Designing a minibinder against a DinB-like protein

The surface we are covering belongs to a DinB-like domain-containing protein from Paenibacillaceae. It combines an aromatic patch, a helix bearing acidic residues and histidines, and a long loop. Our binder is a helical protein of 86 residues. Every structure here, and every effect on binding, is a computer prediction rather than a measurement.

The target: MVILGEDTIHRYKGFIEWMDTLHDLDDNVWVTPIAEGKATVAEIVSHLQNWDHYLIHTIIPAIKRGEGMVFPDFDSFNKKAYEYARSGIAKNRMLAEFKQTRLQLVELLLTEPDVAAKHVTANGTENCPHTGTPYSLLYIIHEFSDHDNHHKNQISALAAASKAL

The starting binder: SRFKKEVFTLESMFAGFRLMKFLRKDLSEEEARRLFARALEEYEKVENDEELKEAVLRVAKEFGISRERGEKIFPAFLEFLQYRKQ

In silico complex, binder last:
Amino acid sequence: MVILGEDTIHRYKGFIEWMDTLHDLDDNVWVTPIAEGKATVAEIVSHLQNWDHYLIHTIIPAIKRGEGMVFPDFDSFNKKAYEYARSGIAKNRMLAEFKQTRLQLVELLLTEPDVAAKHVTANGTENCPHTGTPYSLLYIIHEFSDHDNHHKNQISALAAASKAL
Amino acid sequence: SRFKKEVFTLESMFAGFRLMKFLRKDLSEEEARRLFARALEEYEKVENDEELKEAVLRVAKEFGISRERGEKIFPAFLEFLQYRKQ
């Protein structure tokens, strides 16, 4: 069972501390795909920031207007973030942009708890069909935190493998 | 694949959105939720993906979903049924 509250937001904010360690990541690893045919570390970081930006600028305003959450196609939405990562932007600038965006989102979640907790639809559906959990922005943050952890594990494994060579 | 048994939440959530969109063409949200609950009960009884597929298609037929349509969406069913949350 998922328990949603301030601890959910704290977990989401806490990811920044690990992301900050990537300032020390080898630049060659930064542009390495995590597996053949998969996103690079840079592309992963870019798409995480891009989803936070979407929550800030599309989802929160929609909830405040009394609307449900509408999420675009996952792969199509990520394409723009991947293109940004490949544009030649420096690693440390991307990491700073991620941190700034995540902090902005966390601030909104903490200062607008009614918006964060409100039961709203996600793509027209009231509840997660698997768990029965009512959808809310806070539920989405919980799911995004698990997604963050998945990518942390992928990147950490790549970094460890690169040092062993 | 073993990776799909521990499907990470964002990808599984989007698979769920696609599955619900497909099911909602012919079913209400409540009917689609009941179909999924029945499929989950079958998931607990089966021992492999082949048995799961046949059980899911059988359940889907009870809700008016043809075998052909069921087979096209079964990968999303599998991913979402294997989703594990606390």
């Amino acid at each position: 069972m998922v328990i949603l509250g301030e601890d959910t937001i704290h977990r989401y904010k806490g990811f920044i501390e690990w992301m900050d360690t990537l300032h020390d990541l080898d630049d060659n690893v930064w542009v390495t795909p995590i597996a053949e045919g998969k996103a690079t570390v840079a592309e992963i970081v870019s798409h995480l920031q891009n989803w936070d930006h979407y929550l800030i600028h599309t989802i929160i305003p929609a909830i405040k207007r009394g609307e449900g959450m509408v999420f675009p196609d996952f792969d199509s939405f990520n394409k723009k973030a991947y293109e940004y990562a490949r544009s030649g932007i420096a690693k440390n600038r991307m990491l700073a942009e991620f941190k700034q965006t995540r902090l902005q989102l966390v601030e909104l979640l903490l200062t607008e708890p009614d918006v964060a907790a409100k039961h709203v639809t996600a793509n027209g559906t009231e509840n997660c069909p698997h768990t029965g959990t009512p959808y809310s922005l806070l539920y989405i943050i919980h799911e995004f935190s698990d997604h963050d952890n998945h990518h942390k594990n992928q990147i950490s494994a790549l970094a460890a493998a690169s040092k062993a060579l | 694949s073993r990776f799909k048994k521990e499907v990470f939440t964002l990808e599984s959530m989007f698979a769920g959105f696609r599955l619900m969109k497909f099911l909602r063409k012919d079913l209400s949200e409540e009917e689609a939720r009941r179909l999924f609950a029945r499929a989950l009960e079958e998931y607990e009884k089966v021992e492999n993906d082949e048995e799961l597929k046949e059980a899911v298609l059988r359940v889907a037929k009870e809700f008016g979903i043809s075998r052909e349509r069921g087979e096209k969406i079964f990968p999303a069913f599998l991913e979402f049924l294997q989703y594990r949350k606390q």

At the outset, binder helix 1 sets L10 and F14 against the aromatic patch, around target F74, while binder F17 reaches target F71 and Y135. Binder helices 2 and 4 meet the loop at target P129 and H130, and binder K85 pairs with the target's acidic E143 and D146. Each mutant is built from, and compared with, the best design so far, which we call the incumbent.

1. F80Y/K85R is predicted to diminish binding. In helix 4, binder position 80 trades packing on target P129 and H130 for a hydrogen bond to H130. Binder R85 keeps the positive charge but none of the lysine's contacts, including its salt bridges to target E143 and D146. The pose also shifts, so we cannot single out either mutation.

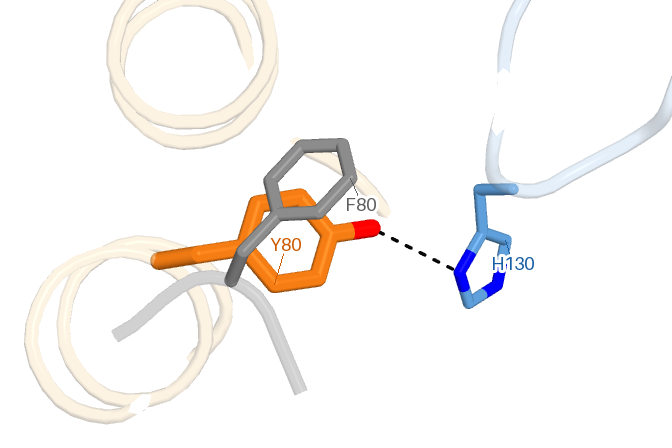
F80Y beside target H130, with the old binder laid onto the new pose, the old side chain gray, the new one orange and the target blue. In every panel, a dashed line is a polar contact in that particular model; the discussion ignores those that don't recur across predictions.

2. With F14W/F17L, the predicted effect is strongly negative. Binder F14 packs on target W51, F71 and F74, and binder F17 on target F71, A122, N123 and Y135. One ring grows, the other is removed, and the model no longer finds a reliable placement. Both sites may depend on phenylalanine's shape.

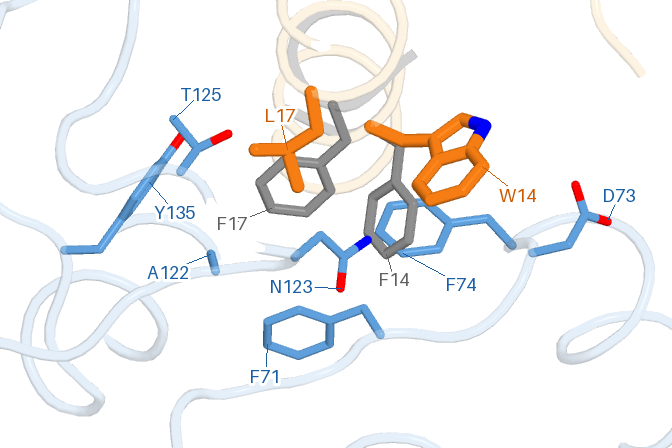
F14W and F17L with target F71, F74, A122, N123 and Y135.

3. F17D/L40I is much less likely to bind, by the model, and its position on the target is uncertain. Aspartate puts a short, charged group where binder F17 offers a broad nonpolar face, which is probably costly. Reshaping binder L40, which touches target H130 from helix 2, may contribute.

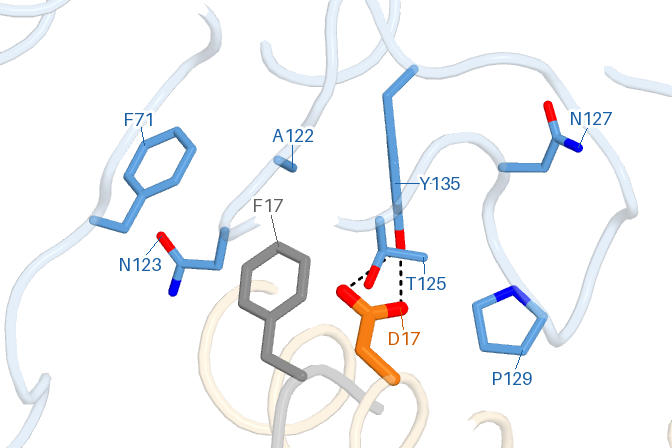
F17D with target F71, A122, N123 and Y135.

4. For F8L/F14W, the predicted effect is negative. Binder F8, in the loop before helix 1, loses the ring that rests on target H150. No dependable pose emerges, as with the earlier F14W mutant, suggesting that tryptophan fits the aromatic patch poorly, although we have not seen it alone.

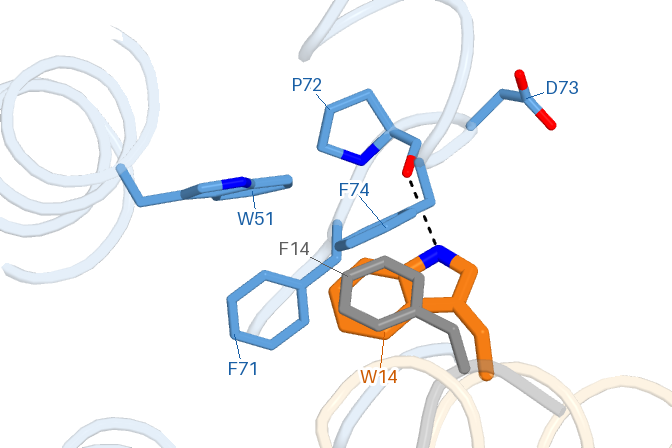
F14W with target W51, F71 and F74.

5. F8N/F17M is predicted to diminish binding sharply, leaving no trustworthy pose. Asparagine makes binder position 8 polar, while methionine keeps position 17 hydrophobic but gives up the flat ring. Along with the leucine and aspartate results, this hints that the site beside target F71 and Y135 prefers an aromatic partner.

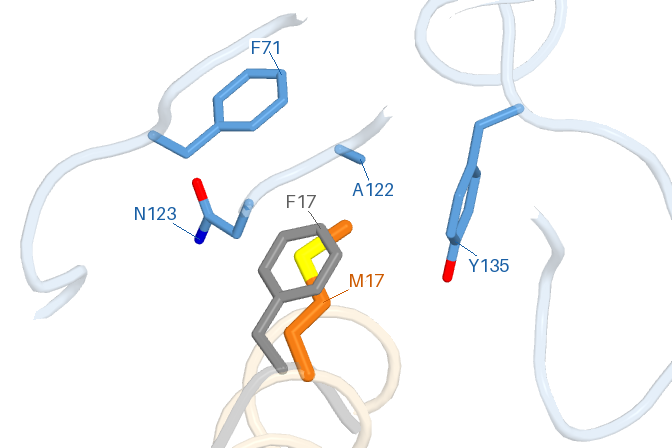
F17M with target F71, A122, N123 and Y135.

6. The model rates E29A/K85R less likely to bind and cannot settle its placement. Binder E29, in helix 2, packs on target T125 and E126 and hydrogen-bonds to the E126 backbone, a bond that an alanine side chain cannot make. K85R again shares any blame.

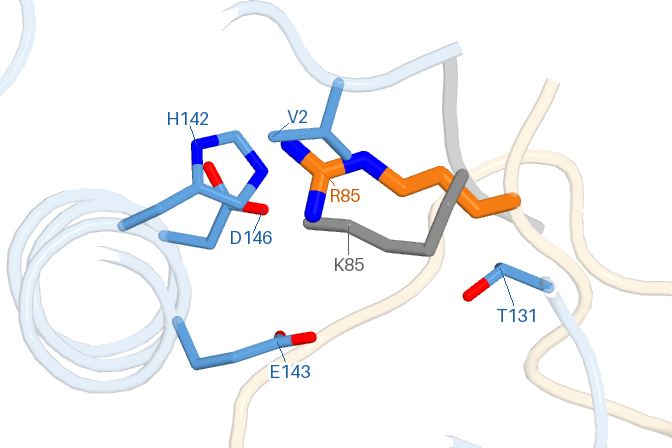
K85R, laid onto the earlier design's pose, with target H142, E143 and D146.

7. F8V/L10I/F36Y is predicted to boost binding, and it becomes the incumbent. Binder Y36 keeps the phenylalanine's packing on target P129 and H130 and adds a hydrogen bond to H130, a plausible source of the gain. Binder I10 retains the leucine's contacts with target F74, F144 and H147. Binder V8 has no consistent contact here, so the ring it replaces appears dispensable.

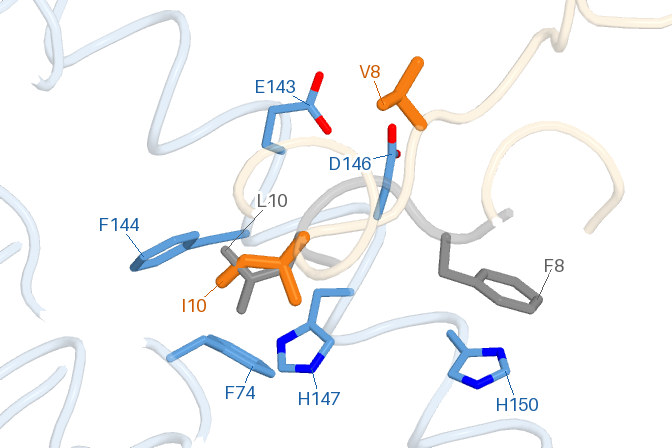
L10I and F8V with target F74, F144, H147 and H150.

8. F3S/M13S/Y83W has a large negative predicted effect, with no reliable pose. In the incumbent, binder F3 and Y83 make no lasting contact, whereas binder M13 packs on target I140 and E143. Shrinking it to a polar serine is the natural suspect, though the other mutations could disturb the binder's own fold.

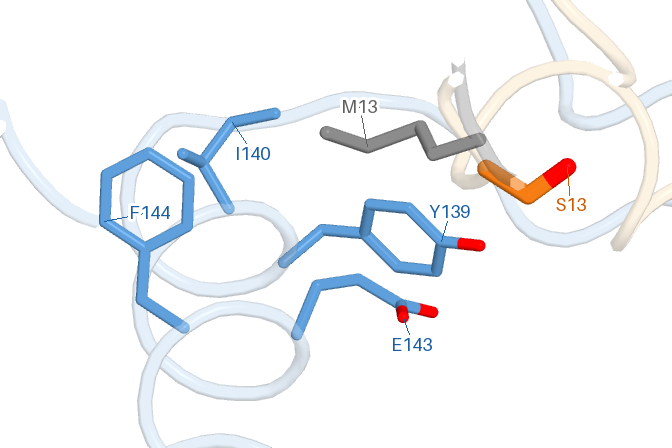
M13S, laid onto the earlier design's pose, with target Y139, I140, E143 and F144.

9. T9S/E11L is more likely to bind, by the model, and takes over as incumbent. Binder T9 only grazes target E143 by this stage. Serine hydrogen-bonds to it, packs on target D146 and bonds to D146 through its own backbone. Binder L11 touches target F74 as the glutamate did, now without a charge against the ring. Either change could be helping.

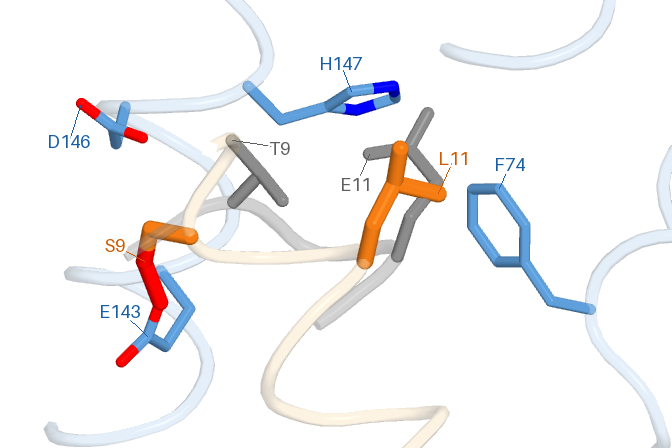
T9S and E11L with target F74, E143, D146 and H147.

10. F80W/R84Q is predicted to diminish binding greatly. Binder W80 gives up the phenylalanine's packing on target P129 and merely brushes H130. Binder Q84 keeps the arginine's packing on target H130 and adds a hydrogen bond, but binder Y36 loses its own bond to that histidine. The larger ring may unsettle the fit around this loop.

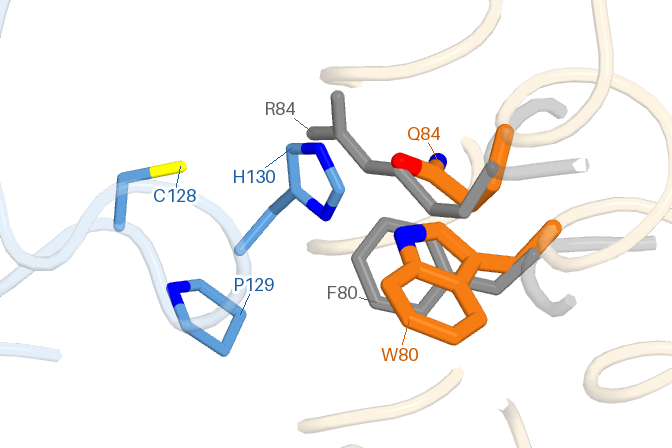
R84Q and F80W with target C128, P129 and H130.

11. For L11A/M13L, the predicted effect is positive, giving us a new incumbent. Both side chains actually touch less: binder A11 lets go of target F74, and binder L13 keeps target E143 but loses Y139 and I140. Elsewhere, binder S9 gains a hydrogen bond to the backbone of target E143, and binder R84 forms a salt bridge with that glutamate. Perhaps the shorter side chains let the binder settle better.

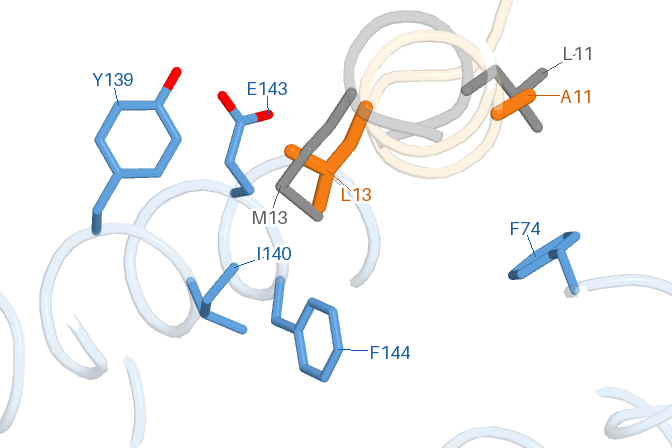
M13L and L11A with target F74, Y139, I140 and E143.

12. S9G/I10V leaves predicted binding about the same, so the incumbent stays. Binder V10 reaches the same target residues as isoleucine: F74, F144 and H147. Binder G9 loses the serine's hydrogen bonds to the target helix and its packing on target D146. The contacts do not explain why that costs so little.

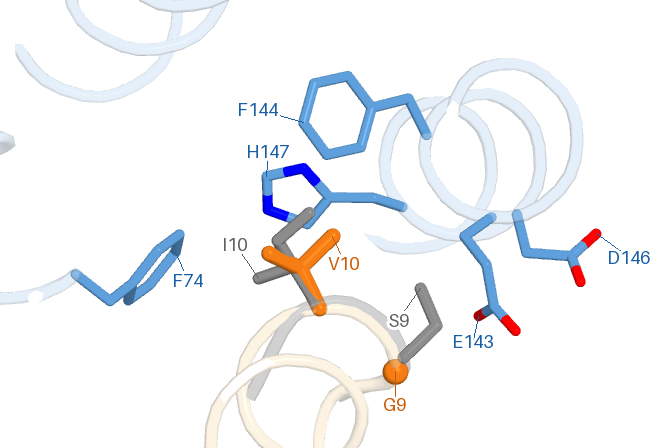
I10V and S9G with target F74, E143, F144, D146 and H147.

13. By the model, L13F/R33L/Y83I is far less likely to bind, and its pose is unresolved. A rigid ring replaces binder L13 against target E143, where room may be limited. The mutant also replaces binder R33, which now packs on target P129, and removes the hydroxyl of binder Y83, which now hydrogen-bonds to target D146. Any of these could matter.

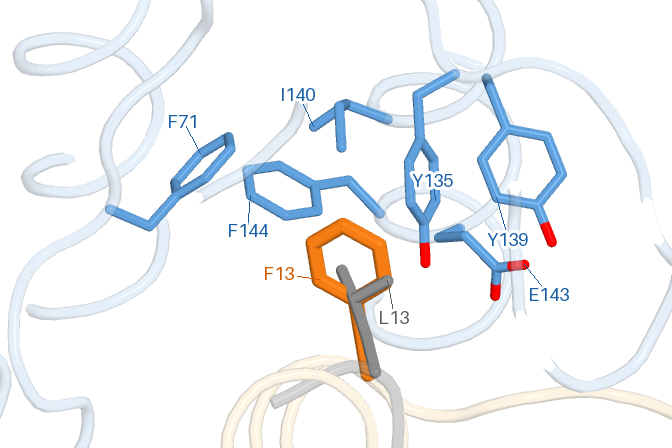
L13F with target Y139, I140, E143 and F144.

14. E29D/L40W/R84N is predicted to diminish binding substantially. Binder D29 keeps the backbone bond to target E126 but loses the one to N127, along with its packing on T125 and E126. Binder W40 and N84 still touch target H130, but the salt bridge to target E143 is gone. The shorter side chains at 29 and 84 seem to lack the necessary reach.

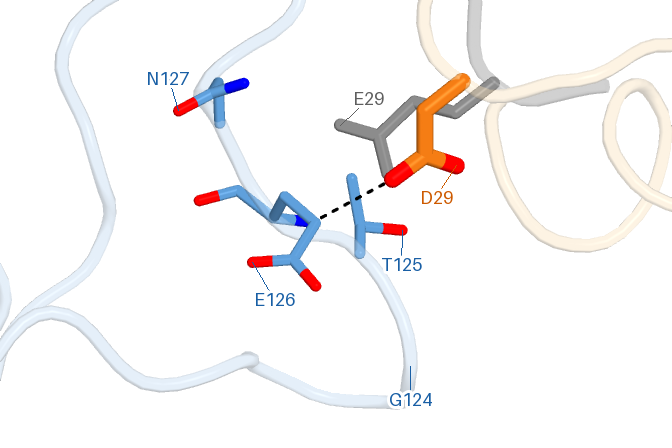
E29D with target G124, T125, E126 and N127.

15. The predicted effect of Y36V/R84Q is negative. Binder V36 scarcely reaches target P129, and the tyrosine's packing and hydrogen bond on target H130 disappear. Binder Q84 bonds to that histidine but, being neutral, cannot keep the salt bridge to target E143. Its new bond apparently does not offset these losses.

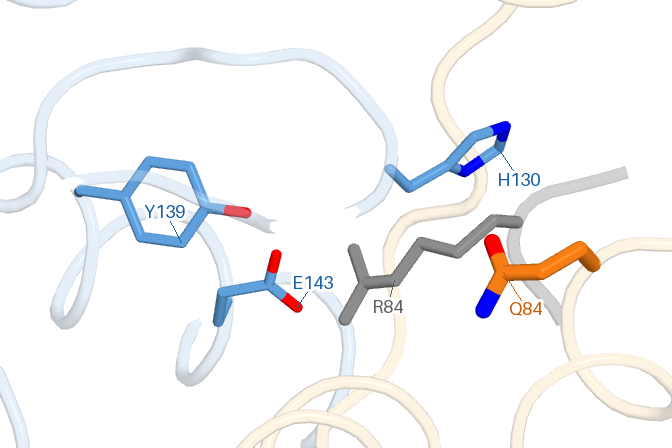
R84Q with target H130, Y139 and E143.

16. L13W/E29N/F80W is much less likely to bind, by the model, which cannot place it with confidence. Tryptophans replace binder L13, against target E143, and binder F80, against target P129 and H130, while asparagine shortens and neutralizes binder E29. Crowding and lost loop contacts are both plausible causes.

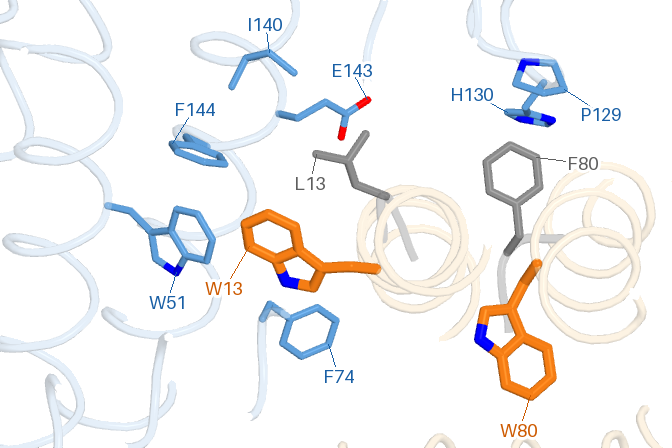
L13W and F80W with target P129, H130, I140, E143 and F144.

The best design overall is mutant 11, which carries F8V/T9S/L10I/E11A/M13L/F36Y relative to the start. Its interface is confidently modelled, and it is predicted to bind far better than the starting binder.

Its sequence: SRFKKEVVSIASLFAGFRLMKFLRKDLSEEEARRLYARALEEYEKVENDEELKEAVLRVAKEFGISRERGEKIFPAFLEFLQYRKQ

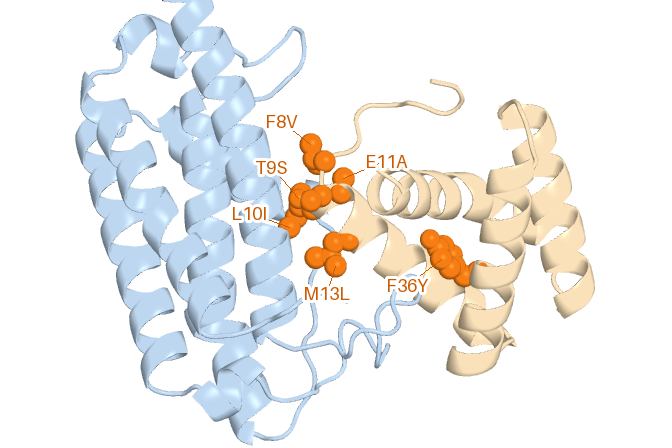
The final complex, with the target pale blue, the binder pale orange and the side chains that differ from the start as orange spheres.

So what does this target want? Mutations always come in groups here, so each preference is an inference. On binder helix 1, the predictions favor phenylalanines at 14 and 17 against the aromatic surface around target F71, a branched hydrophobic residue at 10, and a medium-sized one such as leucine at 13. Small side chains suffice at binder positions 8, 9 and 11.

Along the target's loop, the predictions favor binder E29, long enough to bond to the backbone, and binder Y36, L40 and F80 gathered around target H130, with the tyrosine supplying both packing and a hydrogen bond. Binder R84 links that histidine to target E143.

They argue against losing the ring at binder position 17, putting tryptophan at 14 or 80, using serine or an aromatic at 13, and shortening 29 or 84. Arginine at 85 also appears only in mutants with weaker predicted binding. Overall, the model favors keeping the central rings and fitting modest side chains around them.